User: What chemical problem does this site pose for a binder?

Reply: The target, a VOC domain-containing protein from Neomicrococcus, presents phenylalanines and methionines among polar and acidic residues. A binder has to cover the greasy side chains without depriving their polar neighbors of hydrogen bonds.

User: Here is the target sequence: MDRMIFVNLPRRDAAATDAFYAALGFEKNEMFSHENATSWKLSEQILVMSLNEDFYNSFLVNGDKASFGEGTKQMLNAISAESEAEVDQFVANATANGGAIYRPAKADAPGMYSAAIVDPDGHVWEIVYMDMSAWAEGNEAQ

And the starting nanobody, numbered sequentially like the target: EVQLVESGGGLVQAGGSLRLSCVASGITIGDHAMAWYRQPPGNERDWVATINGDSPFYADSVKGRFTVSRDNAKNTLYLQMNSLEPEDTATYYCWDWYSNIWGQGTLVTVSS

Predicted structure:
């Protein structure tokens, strides 16, 4: 069975958050997008759902409320990139469109180049390039 | 088998009212997030309203005129449509967030 994942993120300012994810190149799924929710398609199995705070809260029970990561981060979302240039461009697009650098781009290990940004609502996205041939050779040398 | 069956559509004069029903079978709708969508002739399917638990949400175009509700004893979702305008003409669909199941739709035609 090929499962889907729906990454649900609360938002405070729908217009600002929509502009951010559009600028990152996320494809809007118009049919499931409306005044309270924007559906972003990363792939056929991976969707990001950007939900107005009161709409997000309506799915919660036990008095739970949406979190915007002030002082704590519950989740680190990571997606792959096909090159170091894609990582750098992702960061540039994020910072130009209402996001900020969380961790600057750098090479942390052989064949790995990654960065992290924070969206306008405090949610972290990592973007990771891995050169699998360099990674495999590094592991084999150990 | 999960089914959602809409009814209550028809022809109505502008300014009139209709109540749509969506009867669920094969699931208990309970406090599911349930929604109404509509597809105007020749256009894309648009969101109309959602009810999640007791919390209703509406598209700006219908706010104040439409009311979404449910009767759990009848396993039925409702859409009360008041002050209908010709722009409300569409096939209306019921949708269950949890199962991702759609009904077959019920046609509403609003004449001027």
């Amino acid at each position: 069975m090929d499962r889907m994942i729906f990454v649900n993120l609360p938002r405070r300012d729908a217009a600002a958050t929509d502009a951010f994810y559009a600028a990152l190149g996320f494809e809007k799924n118009e049919m499931f997008s409306h005044e309270n929710a924007t559906s972003w398609k990363l792939s056929e199995q991976i969707l990001v759902m950007s939900l107005n705070e009161d709409f997000y809260n309506s799915f919660l029970v036990n008095g739970d409320k949406a979190s915007f990561g002030e002082g704590t981060k519950q989740m680190l979302n990571a997606i792959s990139a096909e090159s170091e240039a894609e990582v750098d461009q992702f960061v540039a697009n994020a910072t130009a469109n209402g996001g900020a650098i969380y961790r600057p781009a750098k090479a942390d290990a052989p064949g790995m180049y990654s960065a992290a940004i924070v969206d306008p609502d405090g949610h972290v996205w990592e973007i990771v390039y891995m050169d699998m041939s360099a990674w495999a050779e590094g592991n084999e040398a150990q | 088998e999960v089914q959602l069956v809409e009814s209550g559509g028809g022809l109505v004069q502008a300014g009139g009212s209709l109540r749509l029903s969506c009867v669920a079978s094969g699931i208990t709708i309970g406090d599911h997030a349930m929604a109404w969508y509509r597809q105007p002739p020749g256009n894309e399917r648009d969101w109309v309203a959602t009810i999640n638990g007791d919390s209703p949400f509406y598209a700006d175009s219908v706010k104040g005129r439409f009311t979404v509700s449910r009767d759990n004893a009848k396993n039925t979702l409702y859409l009360q449509m008041n002050s209908l305008e010709p722009e409300d003409t569409a096939t209306y669909y019921c949708w269950d967030w949890y199962s991702n199941i759609w009904g077959q739709g019920t046609l509403v035609t609003v004449s001027s």

Where does it sit?

Reply: Its CDR2 loop meets a target helix carrying Asp54, Phe55, Ser58 and Phe59, while its framework lies against the target loop from Met31 to Glu35. All structures and binding effects here are computed, not measured. Each candidate is compared with the template, the best design so far.

User: What happens with N52H, F57L and A59M in CDR2?

Reply: The combination is computed to be strongly unfavorable. Binder Asn52 hydrogen-bonds to the side chain and backbone of target Ser58, binder Phe57 rests on the helix, and binder Ala59 grazes target Glu35. The candidate has no reliable pose, so its contacts are unknown, though disturbing both helix contacts is a plausible cause.

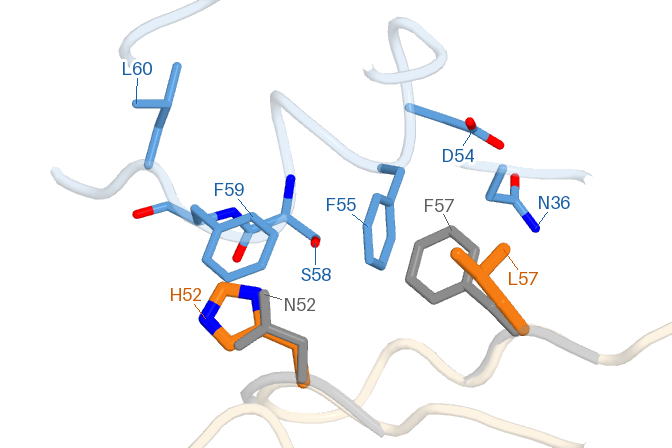
N52H and F57L overlaid on the template's pose near target Asp54, Phe55, Ser58 and Phe59, with old side chains gray, new ones orange and target residues blue. Throughout, dashed lines are the polar contacts of just the one model drawn; a bond that most other predictions lack is treated as absent in the text.

User: And N52T with G53R?

Reply: This pair is computed to be favorable by a large margin and becomes the template. Binder Thr52 preserves the hydrogen bonds to target Ser58 and adds packing on target Phe55, as suits a side chain with both a hydroxyl and a methyl. Binder Arg53 reaches target Val61, where glycine made no lasting contact. Either change could outweigh binder Trp97 losing touch with target Phe59.

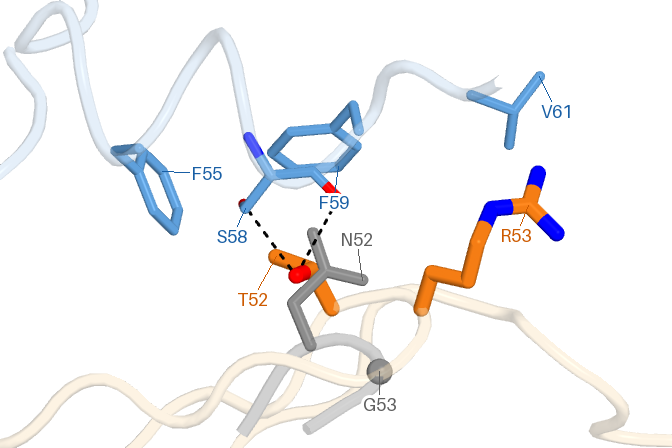
N52T and G53R beside target Phe55, Ser58, Phe59 and Val61.

User: How about T50W and S55L, also in CDR2?

Reply: They are computed to be very unfavorable. In the template, binder Thr50 sits against target Phe55 and binder Ser55 brushes target Ser58. No convincing complex emerges with the replacements, perhaps because tryptophan does not fit the space threonine fills.

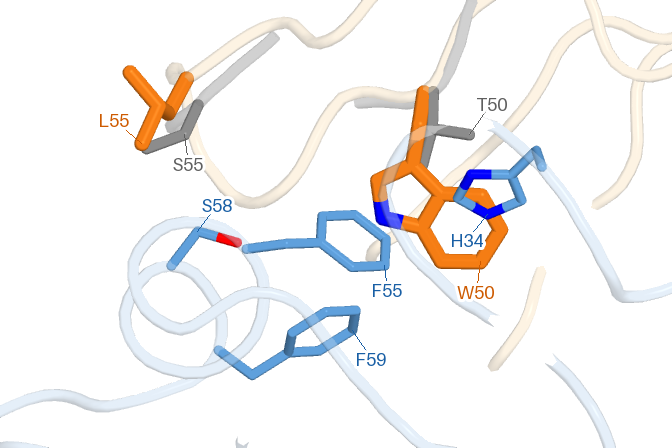
T50W and S55L near target His34, Phe55, Ser58 and Phe59.

User: What do S55N and F57Y do?

Reply: Their effect is computed to be unfavorable. Binder Asn55 meets target Ser58 more fully than serine does, but binder Tyr57 gives up phenylalanine's contact with target Asp54, keeping Phe55 and Ser58. The added hydroxyl may shift the ring.

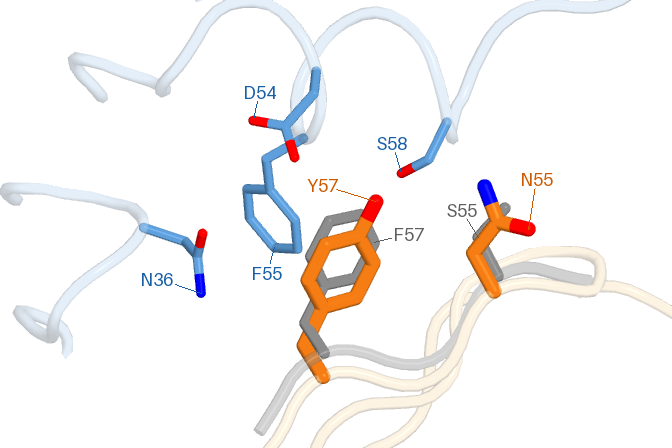
F57Y and S55N beside target Asp54, Phe55 and Ser58.

User: Suppose the changes are T52L and F57A.

Reply: That candidate is computed to be highly unfavorable, and its placement is uncertain. Leucine lacks the hydroxyl that binder Thr52 offers target Ser58, and alanine removes the ring covering the helix. Either loss could be responsible.

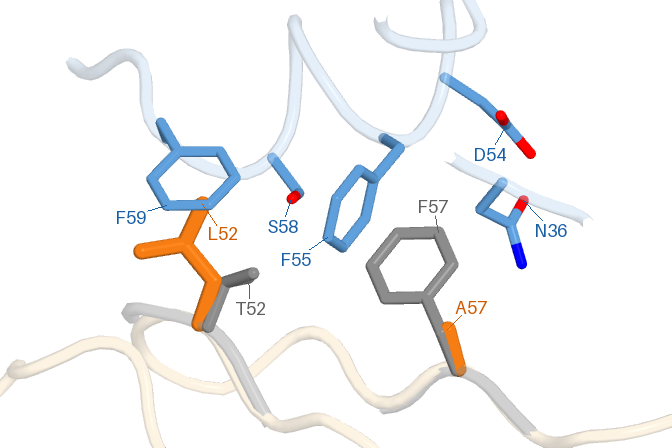
T52L and F57A superimposed on the template's pose near target Asp54, Phe55, Ser58 and Phe59.

User: What about A59R in CDR2 with W97Y in CDR3?

Reply: These are computed to be favorable, and both carry forward. Binder Arg59 only grazes target Glu35, as alanine did, though its positive charge may suit that acid. Binder Tyr97 trades tryptophan's packing on target Phe6 and Met49 for light contact with target His34 and Phe55, while binder Thr52 slips off that same Phe55. The contacts do not explain the gain.

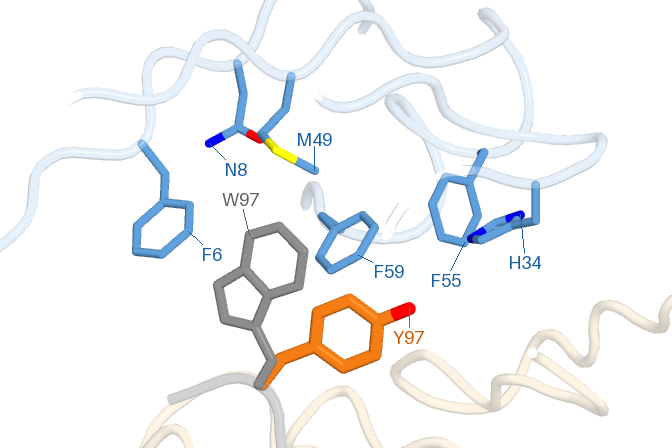
W97Y among target Phe6, His34, Met49 and Phe55.

User: How do T50Y and F57W fare?

Reply: A strongly unfavorable effect is computed, despite added contacts. Binder Tyr50 keeps target Phe55 and adds His34, while binder Trp57 keeps the helix and adds target Asn36. Binder Thr52 regains target Phe55, and packing on target Glu35 passes from binder Asp60 to Trp47. The larger rings may force a poorer fit.

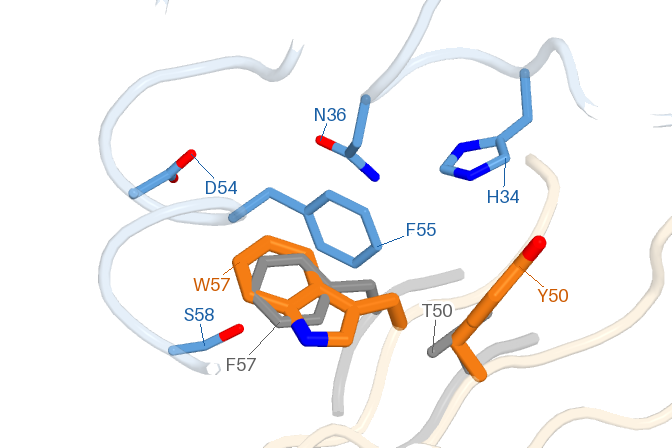
F57W and T50Y beside target His34, Asn36, Asp54, Phe55 and Ser58.

User: And T50Y with S55T and Y97F?

Reply: This set is computed to be very unfavorable too. Binder Tyr50 again spans target His34 and Phe55, binder Thr55 settles on target Ser58, and binder Phe97 moves to target Phe6. Binder Tyr37 gains a hydrogen bond to the backbone of target Met31, and the shift at target Glu35 recurs. That repetition casts suspicion on T50Y without isolating it.

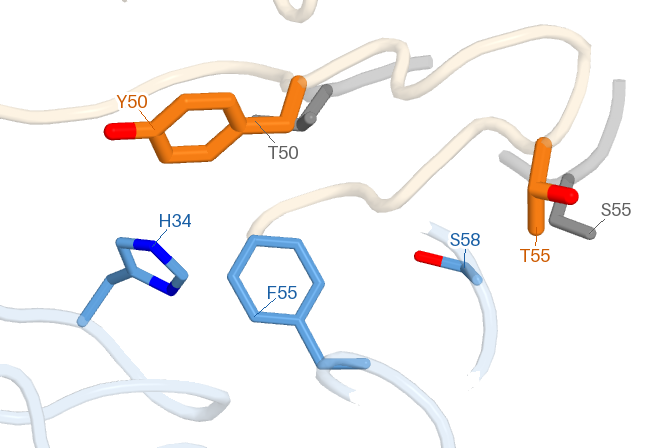
T50Y and S55T beside target His34, Phe55 and Ser58.

User: What comes of A33L in CDR1, together with T50P and S55N?

Reply: The result is computed to be heavily unfavorable, with no dependable pose. Binder Ala33 already touches target Phe59, so leucine may crowd it. Proline removes a backbone NH and could distort the strand holding binder position 50 against target Phe55.

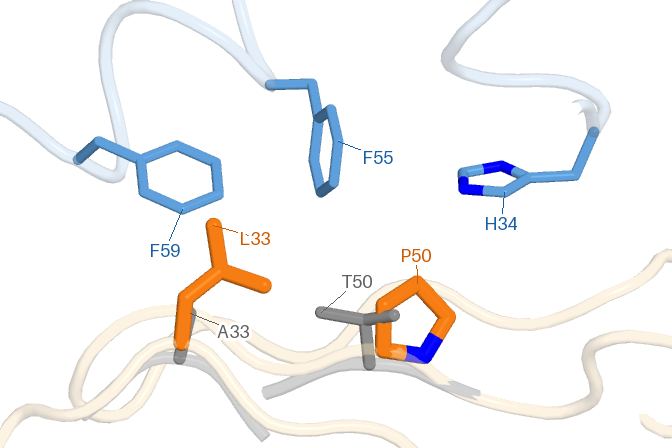
A33L and T50P placed on the template's pose near target His34, Phe55 and Phe59.

User: What if T50A, F57W and R59F are combined?

Reply: Together they are computed to be strongly unfavorable. The binder's side chain facing target Phe55 shrinks, its ring on the helix grows, and its positive charge near target Glu35 disappears. Without a trustworthy pose, these effects cannot be separated.

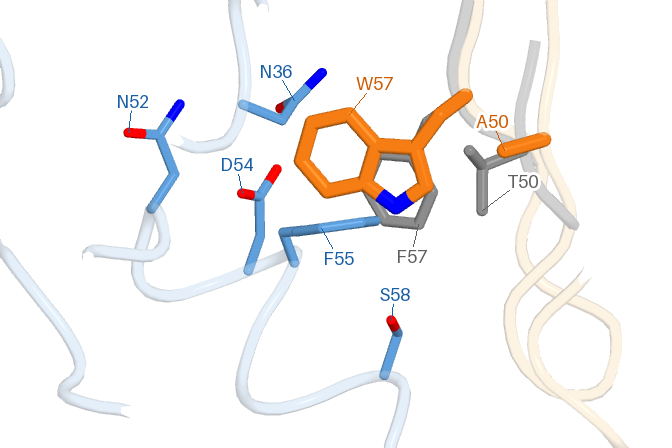
F57W and T50A mapped onto the template's pose near target Asp54, Phe55 and Ser58.

User: And T52L with F57W and R59F?

Reply: Again the computed effect is unfavorable and large, and the binding geometry is unresolved. Binder Thr50 stays, but leucine cannot supply threonine's side-chain hydrogen bonding to target Ser58. The shared F57W and R59F could also account for both results.

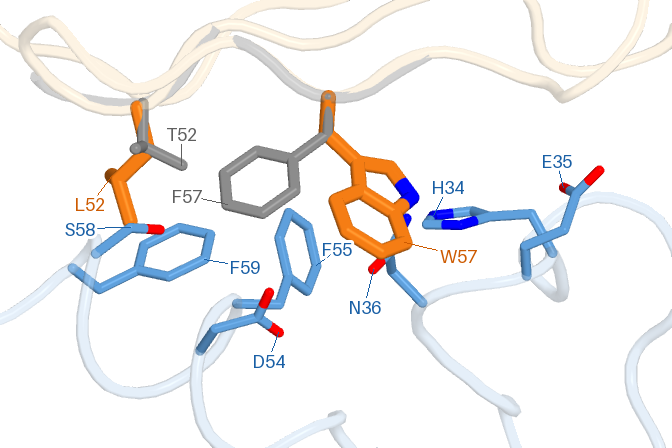
F57W and T52L overlaid on the template's pose near target Asp54, Phe55, Ser58 and Phe59.

User: What about T28A and H32S in CDR1, plus N100M in CDR3?

Reply: This candidate is computed to be favorable and takes over as the template. Binder positions 28 and 32 have no persistent target contact before or after. Binder Met100 lies against target Phe6, which asparagine did not steadily touch. A flexible, nonpolar side chain suits an aromatic ring, making this the likeliest contributor, although the CDR1 changes could act indirectly.

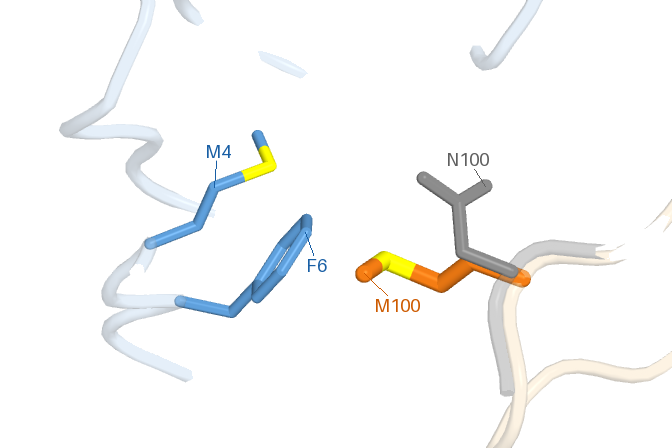
N100M beside target Met4 and Phe6.

User: How does the template respond to R53G, R59N and Y98F?

Reply: The trio is computed to be very unfavorable. Glycine at binder position 53 loses target Val61, and binder Asn59 still skims target Glu35 but carries no charge. In CDR3, binder Phe98 packs against target Phe59, which tyrosine only brushes, yet this apparently does not compensate.

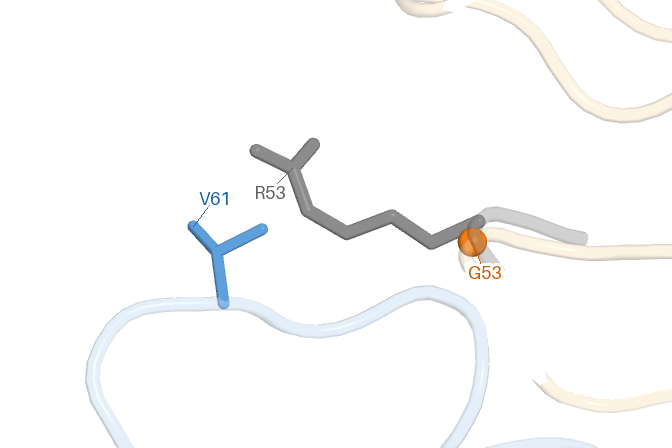
R53G beside target Val61.

User: What do T52D, F57T and M100W give?

Reply: They are computed to be sharply unfavorable, leaving no credible pose. On the binder, aspartate brings a charge that may be costly to bury at target Ser58, threonine takes the ring off the helix, and tryptophan may be too bulky beside target Phe6.

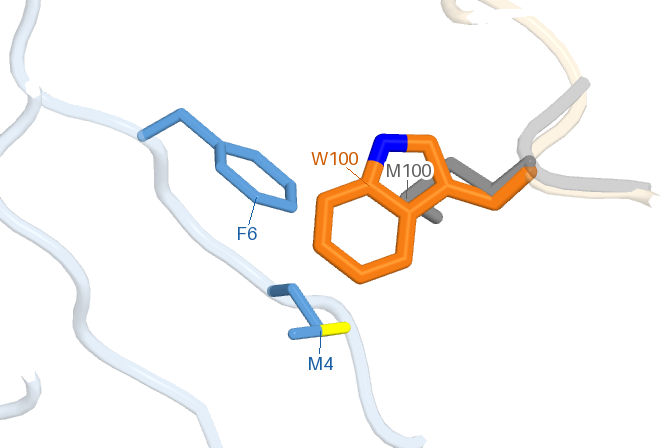
M100W superimposed on the template's pose near target Met4 and Phe6.

User: And just R59N and Y98F?

Reply: That pair is computed to be unfavorable. Binder Asn59 remains at the edge of target Glu35, and binder Phe98 makes no stable contact this time. The loss is smaller than when R53G accompanies them, which suggests that binder Arg53 contributes.

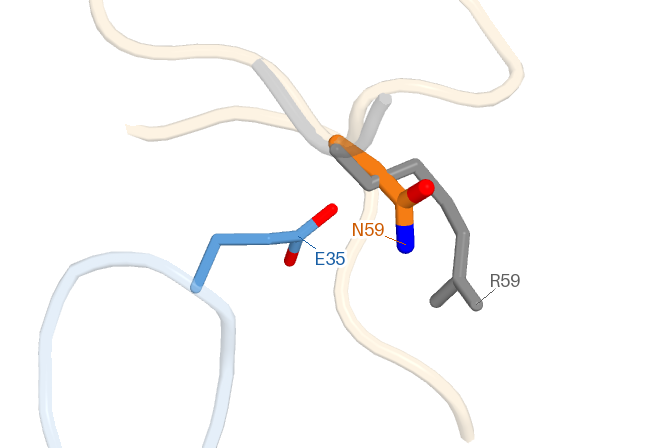
R59N beside target Glu35.

User: What about R53G with Y98W?

Reply: Here the effect is computed to be unfavorable. The binder again lets go of target Val61, and its Trp98 loses tyrosine's light touch on target Phe59. This fits a role for binder Arg53, though Y98W may share the cost.

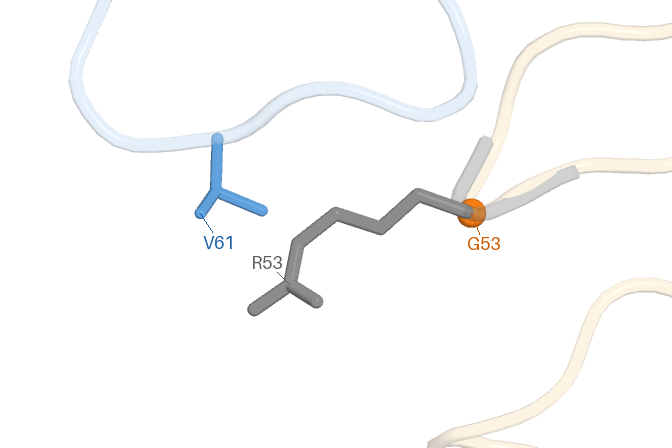
R53G near target Val61.

User: Which design comes out best overall?

Reply: The template carrying T28A, H32S, N52T, G53R, A59R, W97Y and N100M. It is computed to be much more favorable than the start and has a confidently predicted interface.

Its sequence is: EVQLVESGGGLVQAGGSLRLSCVASGIAIGDSAMAWYRQPPGNERDWVATITRDSPFYRDSVKGRFTVSRDNAKNTLYLQMNSLEPEDTATYYCWDYYSMIWGQGTLVTVSS

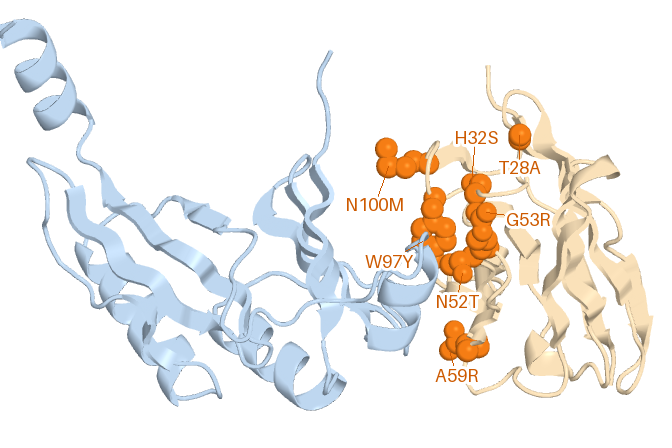
The final complex, with the target pale blue, the binder pale orange and side chains that differ from the start as orange spheres.

User: So what does this target want from a binder?

Reply: The predictions favor a close fit along the target helix. Binder Thr52, small and neutral, hydrogen-bonds to target Ser58, while compact Thr50 and aromatic Phe57 cover target Phe55. Target Phe59 is met by binder Ala33, Thr52 and, in the final model, Tyr97. At the edges, the predictions favor binder Arg53 reaching target Val61 and a flexible, nonpolar Met100 on target Phe6. Binder Arg59 and Tyr98 seem worth keeping, though their contacts are slight.

The target loop is held by binder residues that are never varied: Arg45, Trp95 and Trp102 cover target Met31 and Phe32, and Trp47 meets target His34. Binder Asp60 makes a backbone hydrogen bond to target Glu35 despite their like charges.

The predictions argue against resizing binder Thr50, replacing Phe57, putting a bulky or charged residue at position 52, or returning position 53 to glycine. These changes come in combinations, so individual blame is tentative, but extra bulk and extra contacts do not by themselves improve predicted binding.